The target is a YdhG-like domain-containing protein from Cellulomonas.

Target sequence: MARGDAPASTVEEYLDALPAADAAALRRVRDEILALVPGGDQRISYQVPCVTYRDRPLVSLSRARDHLSLHLQSPPLARALAGTVTDVRWSGATAHFTADAPPSRATLEQVVRGRIAEVDARLDARSAGRG

Starting antibody Fv, numbered sequentially along each chain: VH: QVQLVQSGAEVKKPGSSVKVSCKASGGTSRIYTVSWVRQAPGQGLEYLGEVNSLVLIANYNKKFKGRVTITADKSTSTAYMELSSLRSEDTAVYYCARSDVKDEQTPDLMEYWGQGTMVTVSS VL: DVVMTQSPLSLPVTLGQPASISCRSSQSLLNEYGYNVLNWFQQRPGQSPRRLIYKASNRDSGVPDRFSGSGSGTDFTLKISRVEAEDVGVYYCMQSLEAESTFGQGTKLEIK

Predicted structure:
Amino acid sequence: MARGDAPASTVEEYLDALPAADAAALRRVRDEILALVPGGDQRISYQVPCVTYRDRPLVSLSRARDHLSLHLQSPPLARALAGTVTDVRWSGATAHFTADAPPSRATLEQVVRGRIAEVDARLDARSAGRG
Amino acid sequence: QVQLVQSGAEVKKPGSSVKVSCKASGGTSRIYTVSWVRQAPGQGLEYLGEVNSLVLIANYNKKFKGRVTITADKSTSTAYMELSSLRSEDTAVYYCARSDVKDEQTPDLMEYWGQGTMVTVSS
Amino acid sequence: DVVMTQSPLSLPVTLGQPASISCRSSQSLLNEYGYNVLNWFQQRPGQSPRRLIYKASNRDSGVPDRFSGSGSGTDFTLKISRVEAEDVGVYYCMQSLEAESTFGQGTKLEIK
């Protein structure tokens, strides 16, 4: 969706409004993430594409003026990965990249596996800890 | 409420290593971070590093990189900090501190603190 | 590295009077989610540190409401509305925006 217009209502609507190279890069990253997520889905959340797992936010993707962003939705996980994952630039819980230098498959695997584990632990604890 | 109990005081010679343990009880979260902080006599607090319980990856203050190893054993709810090549200036009280992850979007560090472990390095 | 600078480093206060401690960061602590990744700790004589405030302004459970945190970006303040004898100790700010947390130097609060 163009800046100053109404927010996109679908992931493809969001991506279609971006420069071609950025849209293509974000589609590739989104598709790789979805392939890693059992029963994964996607929606717009907080005006950006969001991959979901067990009906919970897993990660989000966005375009900024001079970079692309993968939002981990988890400051603790980002802190844990930032010392060893170096093919992206870390800013808080967000990994910055460019269309020409997307996160590696190994990086996406670490982010997605960690986030799935966090979502599972949170949901399982709610089921178990109500005694 | 999480209680953290650390291993006892240690007296070490220069050049040796020390490993301090930090055992947690009472925590309900499976996802938590354990941080290590030290305080030399009469001095302020100095961050050493941390470990995340989920991925078991440690991050370190770069000043100590190469000398500090931080680990966690989830089965015993115990974290460890090992400092090698000890020097007299490493004499300090060493604290562990833990936060259970309550919200994936809120960084929540050092909510609970251990009692401290005095490490004295002298010849 | 993010440098945290506290002032004053020594703060004598009369019982019942307010106290104010400043903490300045060498870079903004406001994250992409709109909150400041800044904590305040109290260390009473001979004790372990205790967290008082997280996210710049949220009091931890069990912390008296006479303690408050404020500020955003690079400038933060811890206030005690009416100092009590039990408030004697050293107060530290700490940033955790970067993966490597850093503390301020500490402010020693004393009753004069």

All structures and outcomes here are predicted rather than measured, and real binding may differ.

Q: Is the light-chain Y35L variant predicted to bind worse than the starting design?

A: No, better, and it becomes the working design. Tyr35 only grazes target Pro75, and leucine makes no lasting contact. Nearby, light-chain Glu32 gains a hydrogen bond to the target's Ala93 backbone while losing its packing against Thr94, so the benefit may be indirect.

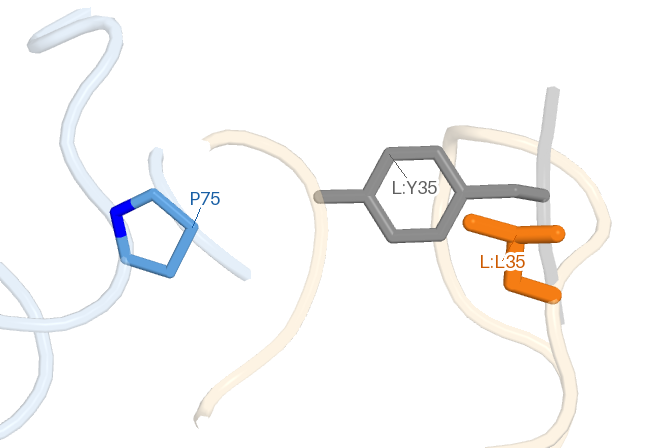
Light-chain Y35L near target Pro75, with the old side chain gray, the new one orange and target residues blue. Here and below, any dashes link polar atoms that lie close in one sampled model; the text follows the consensus of the predictions, so the two can differ.

Q: How does heavy-chain V55T with L109Y fare against the working design?

A: Far worse in the prediction. Tyr109 rests against target Arg79, which leucine only brushes, while Thr55, like valine, lightly touches target Leu77 and Ala80. A hydroxyl may suit that nonpolar patch poorly, but neither swap is isolated.

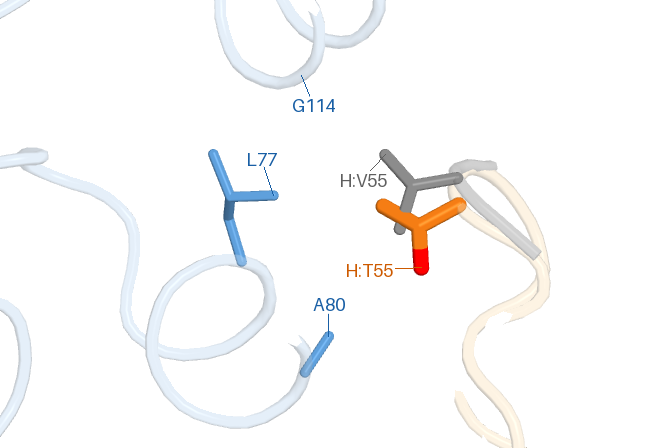
Heavy-chain V55T with target Leu77, Ala80 and Gly114.

Q: Are heavy-chain I31F and T33Y together predicted to strengthen or weaken binding?

A: To weaken it greatly. Ile31 lies against target Glu118, Ala121 and Arg122, whereas Phe31 meets Pro76 and Glu118. Unlike threonine, Tyr33 engages target Pro76 and Arg79, hydrogen bonding to the proline's backbone. These contacts do not explain the loss.

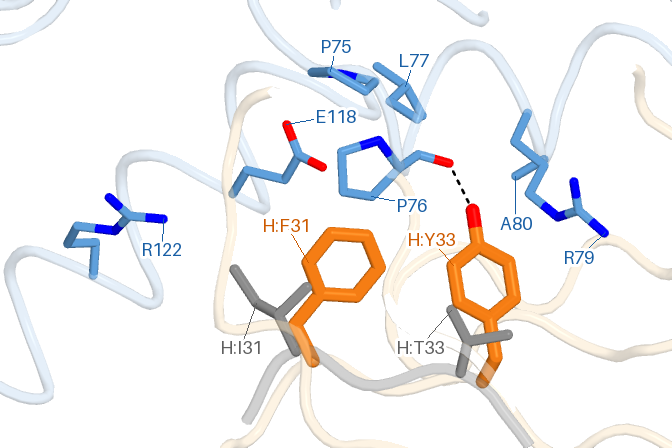
Heavy-chain I31F and T33Y with target Pro76, Arg79, Glu118 and Arg122.

Q: How does heavy-chain T106F with light-chain A99P stack up against the working design?

A: Behind it on predicted binding. Phe106 only skims target Pro75 and Pro76, adding little over threonine, and Pro99 keeps alanine's backbone hydrogen bond to target Arg79. The contacts show no clear cause.

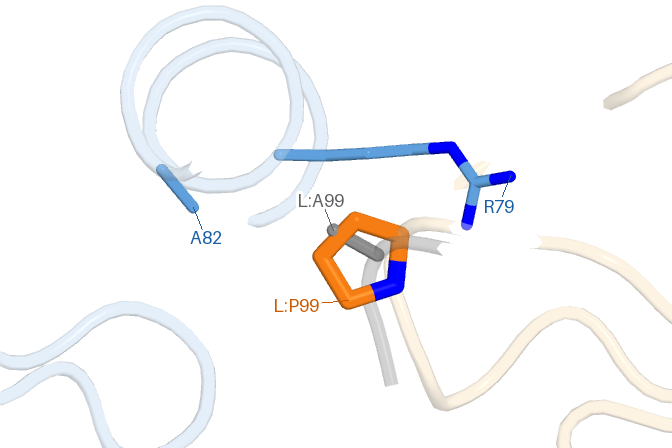
Light-chain A99P with target Arg79 and Ala82.

Q: Is heavy-chain T106R with light-chain E32R predicted to bind worse than the working design?

A: Yes, far worse, and the variant cannot be placed reliably on the target. Thr106 only grazes target Pro75, but Glu32 hydrogen bonds to target Thr94 and the Ala93 backbone. Arginine may forfeit those bonds, and added positive charge may suit this arginine-bearing site poorly.

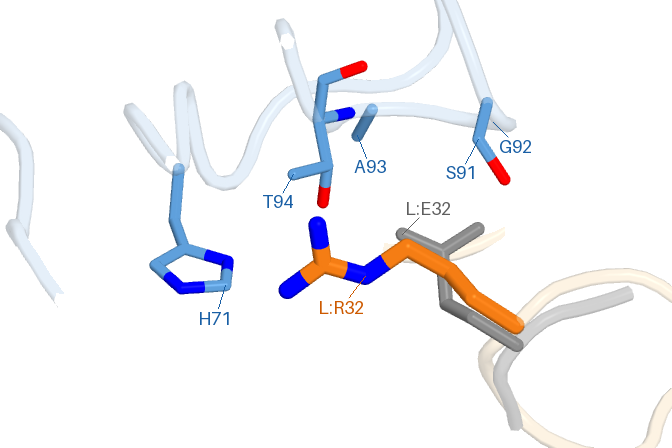
Light-chain E32R, laid onto the earlier design's pose, with target Gly92, Ala93 and Thr94.

Q: Briefly, how does heavy-chain R30K with L54G fare?

A: It is predicted to fare worse than the working design. Lys30 forms a salt bridge with target Asp124 that arginine lacks here, but Gly54 gives up leucine's packing against target Ala117 and Glu118. Losing that cover over the helix plausibly outweighs the new charge pair.

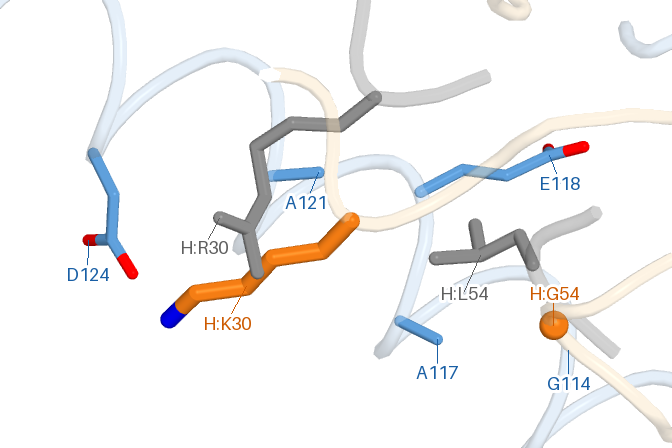
Heavy-chain R30K and L54G with target Ala117, Glu118, Ala121 and Asp124.

Q: Is heavy-chain T33Y alone expected to strengthen or weaken binding?

A: To weaken it greatly. Where threonine makes no steady contact, tyrosine again reaches target Pro76 and Arg79. Elsewhere, light-chain Glu32 loses its hydrogen bond to target Thr94, and heavy-chain Glu104 pairs with target Arg115 but nears the like-charged Glu118. The bulky ring may disturb the wider fit.

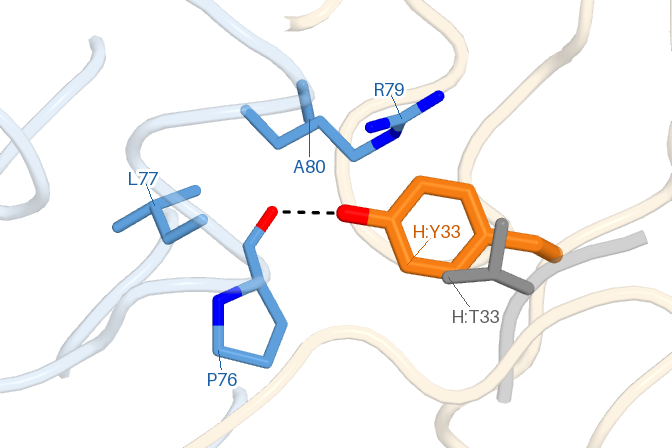
Heavy-chain T33Y with target Pro76, Leu77, Arg79 and Ala80.

Q: Where does heavy-chain A58L with N59Q stand against the working design?

A: Far behind in the prediction, with no trustworthy bound arrangement. Beforehand, Ala58 brushes target Ala80 and Asn59 hydrogen bonds to the target's Arg79 backbone. Longer side chains may spoil that spacing, though either swap could be responsible.

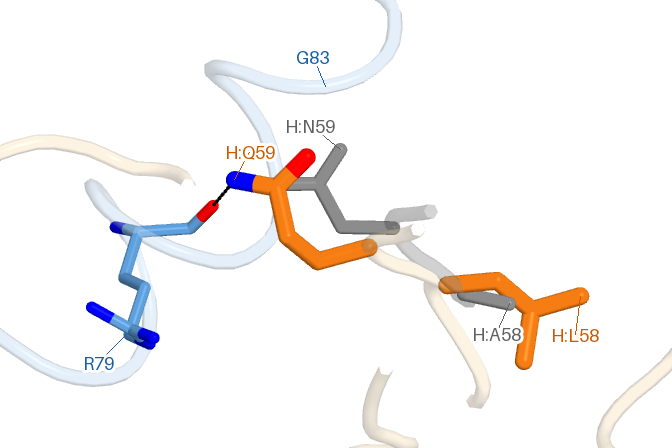
Heavy-chain A58L and N59Q with target Arg79 and Gly83.

Q: Is heavy-chain I31F with L109Y predicted to bind worse than the working design?

A: No, better, and both swaps are kept. Phe31 trades isoleucine's contacts with target Ala121 and Arg122 for Pro76, retaining Glu118. Tyr109 turns a glancing touch on target Arg79 into packing, which suits an aromatic ring beside arginine. Heavy-chain Arg30 and Asp103 also gain salt bridges to target Asp124 and Arg122, respectively. This trial alone cannot divide the credit.

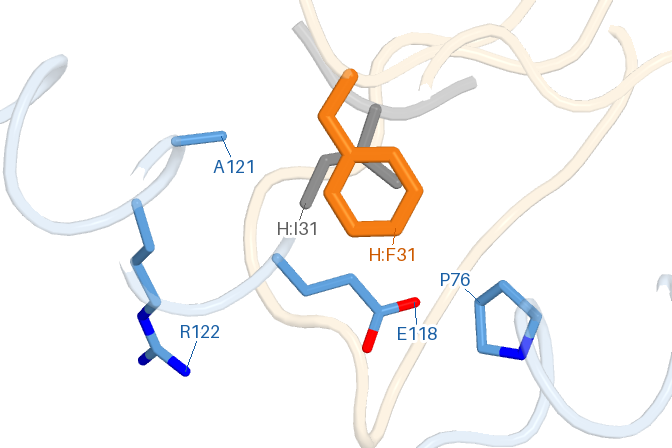
Heavy-chain I31F with target Pro76, Glu118, Ala121 and Arg122.

Q: How does heavy-chain L54I with light-chain E98Q fare against the working design?

A: About equally in the prediction, so neither is adopted. Ile54 holds target Ala117 and Glu118 but releases Ala121. Gln98 adds a hydrogen bond to the target's Gly92 backbone and keeps its own backbone bond to target Arg79, which needs no side-chain charge. Losses elsewhere, including heavy-chain Arg30's salt bridge, may offset the gains.

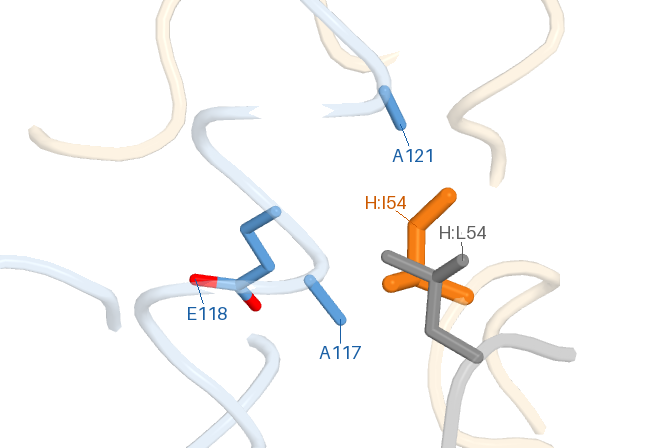
Heavy-chain L54I with target Ala117, Glu118 and Ala121.

Q: In this working design, is heavy-chain T33Y predicted to strengthen or weaken binding?

A: To weaken it greatly again. Tyrosine adds the same contacts with target Pro76 and Arg79, while heavy-chain Leu54 loses target Ala117 and heavy-chain Asp103 loses its salt bridge. The repeated result suggests that the ring fits only at its neighbours' expense.

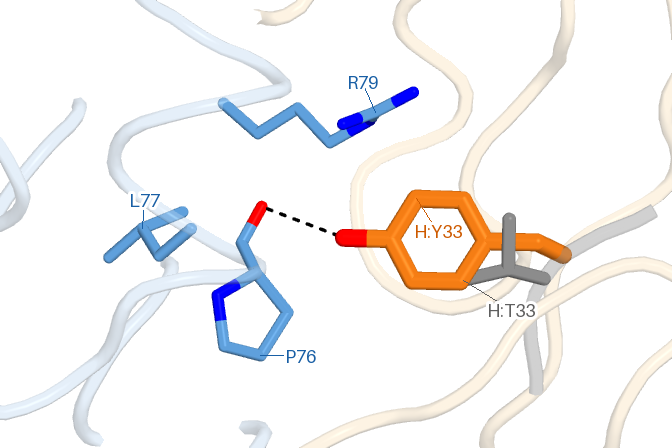
Heavy-chain T33Y with target Pro76, Leu77 and Arg79.

Q: How does heavy-chain L54N stack up against the working design?

A: Far behind on computed binding. Leucine spans target Ala117, Glu118 and Ala121, whereas asparagine turns to Gly114 and hydrogen bonds to its backbone. Together with the glycine and isoleucine variants, this suggests that the helix face wants hydrophobic bulk.

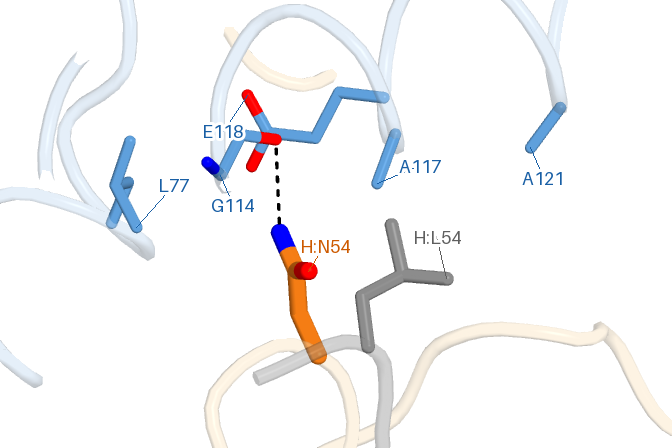
Heavy-chain L54N with target Gly114, Ala117, Glu118 and Ala121.

Q: Is heavy-chain E50Q expected to bind worse than the working design?

A: No, about the same, and Glu50 stays. Its salt bridge to target Arg79 becomes a hydrogen bond with packing intact, and heavy-chain Tyr47 also bonds to that arginine. Neutral polar partners appear able to replace the charge.

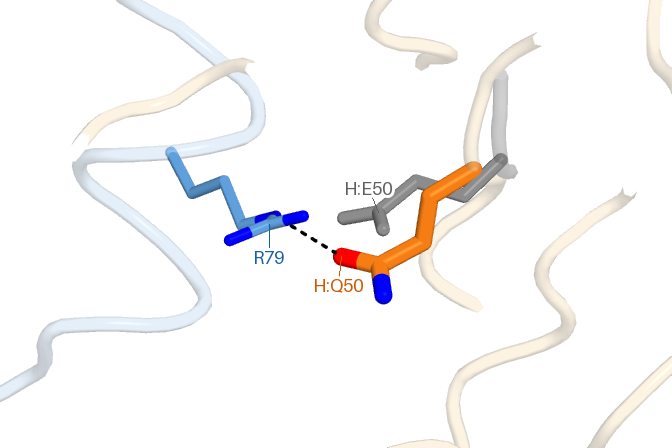
Heavy-chain E50Q with target Arg79.

Q: How does heavy-chain F31I fare?

A: It is predicted to fare far worse than the working design. Isoleucine keeps target Glu118 but exchanges Pro76 for Ala121, and heavy-chain Asp103 loses its salt bridge to target Arg122. This reversal isolates Phe31 as important, at least alongside heavy-chain Tyr109, perhaps because its ring bridges two target helices.

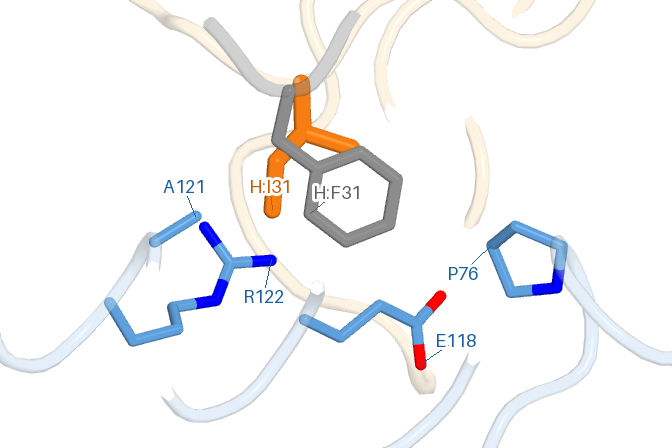
Heavy-chain F31I with target Pro76, Glu118, Ala121 and Arg122.

Q: Is heavy-chain R30L predicted to strengthen or weaken binding?

A: To weaken it. Arginine lies along target Ala121 and forms a salt bridge with Asp124, while leucine merely grazes Ala121. A long, positive side chain probably suits this acidic spot better.

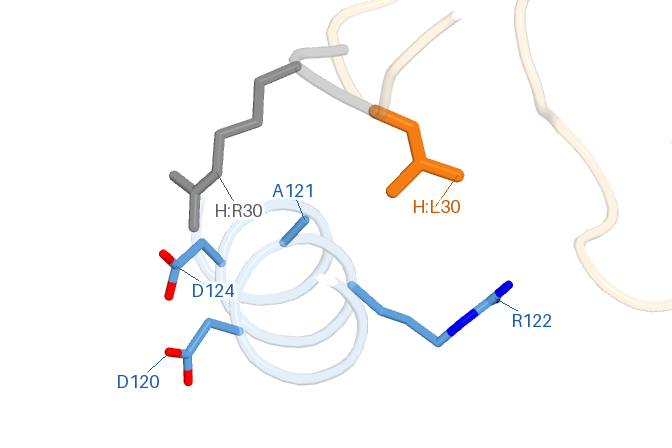
Heavy-chain R30L with target Ala121 and Asp124.

Q: How does heavy-chain D103W with E104S compare with the working design?

A: It is predicted to fall far behind. Asp103 forms a salt bridge with target Arg122, and Glu104 with both Arg115 and Arg122. Tryptophan leans on target Ala121 and Arg122 instead, while serine makes no lasting contact. Added bulk seems a poor substitute for the charge pairing, though the swaps are not separated.

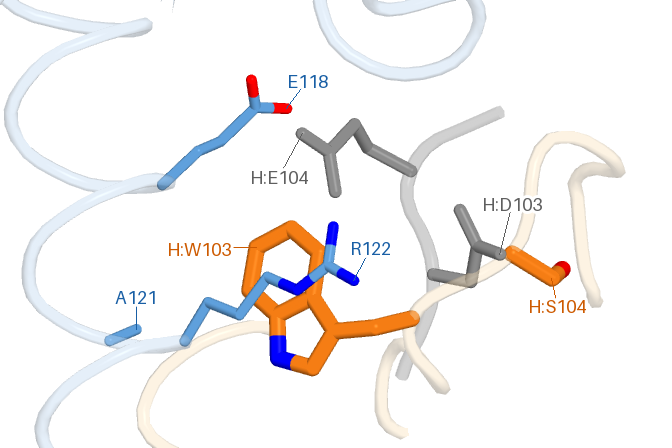
Heavy-chain D103W and E104S, the old binder laid onto the new pose, with target Glu118, Ala121 and Arg122.

Q: Is heavy-chain N52Y with V101F predicted to bind worse than the working design?

A: No, better, and both are kept. Asn52 rests only on target Ala80, while Tyr52 also covers Pro76, Leu77 and Glu118 and hydrogen bonds to that glutamate. Phe101 settles against target Pro76, which valine only brushes. Heavy-chain Phe31 shifts from target Pro76 to Arg122, and heavy-chain Arg30 loses its salt bridge. Together, the new rings probably fill the space around the proline more fully.

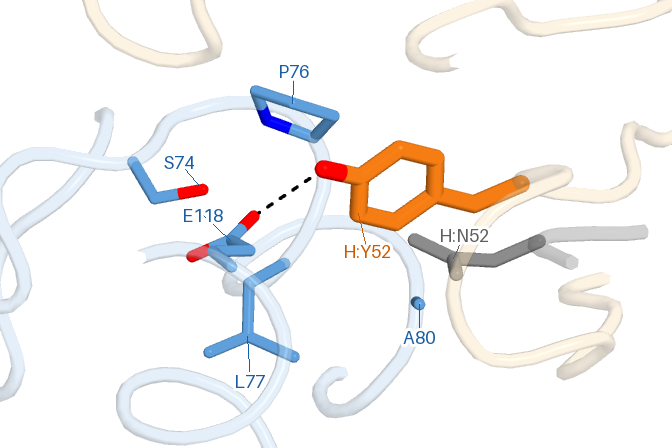
Heavy-chain N52Y with target Pro76, Leu77, Ala80 and Glu118.

The best design overall carries light-chain Y35L and heavy-chain I31F, N52Y, V101F and L109Y. It is predicted to bind far better than the start, with a confidently modelled interface.

Final sequence: VH: QVQLVQSGAEVKKPGSSVKVSCKASGGTSRFYTVSWVRQAPGQGLEYLGEVYSLVLIANYNKKFKGRVTITADKSTSTAYMELSSLRSEDTAVYYCARSDFKDEQTPDYMEYWGQGTMVTVSS VL: DVVMTQSPLSLPVTLGQPASISCRSSQSLLNEYGLNVLNWFQQRPGQSPRRLIYKASNRDSGVPDRFSGSGSGTDFTLKISRVEAEDVGVYYCMQSLEAESTFGQGTKLEIK

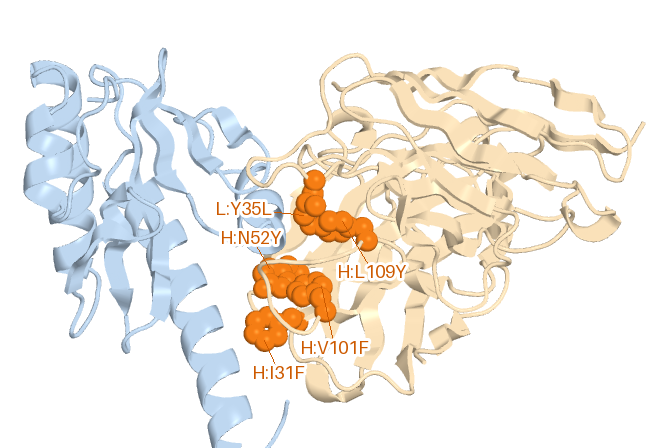
The final complex, with the target pale blue, the binder pale orange and side chains that differ from the start as orange spheres.

The predictions favor aromatic and hydrophobic cover over the target helices bearing Pro76 and Glu118: heavy-chain Phe31, the Tyr52 and Phe101 pair, and leucine or perhaps isoleucine at heavy-chain position 54. Target Arg79 is surrounded by heavy-chain Tyr109 and Glu50, where glutamine also serves, and by hydrogen bonds from light-chain Ser101 and the backbones of light-chain Ser96, Glu98 and Ala99. The predictions also favor keeping heavy-chain Asp103 and Glu104 near target Arg122 and Arg115, the hydrogen bonding of heavy-chain Asn59 and light-chain Glu32, and leucine over tyrosine at light-chain position 35.

In the heavy chain, they disfavor tyrosine at 33, asparagine and probably glycine at 54, leucine at 30, and removing both acids at 103 and 104. A new contact appears to help only when the surrounding interface can accommodate it.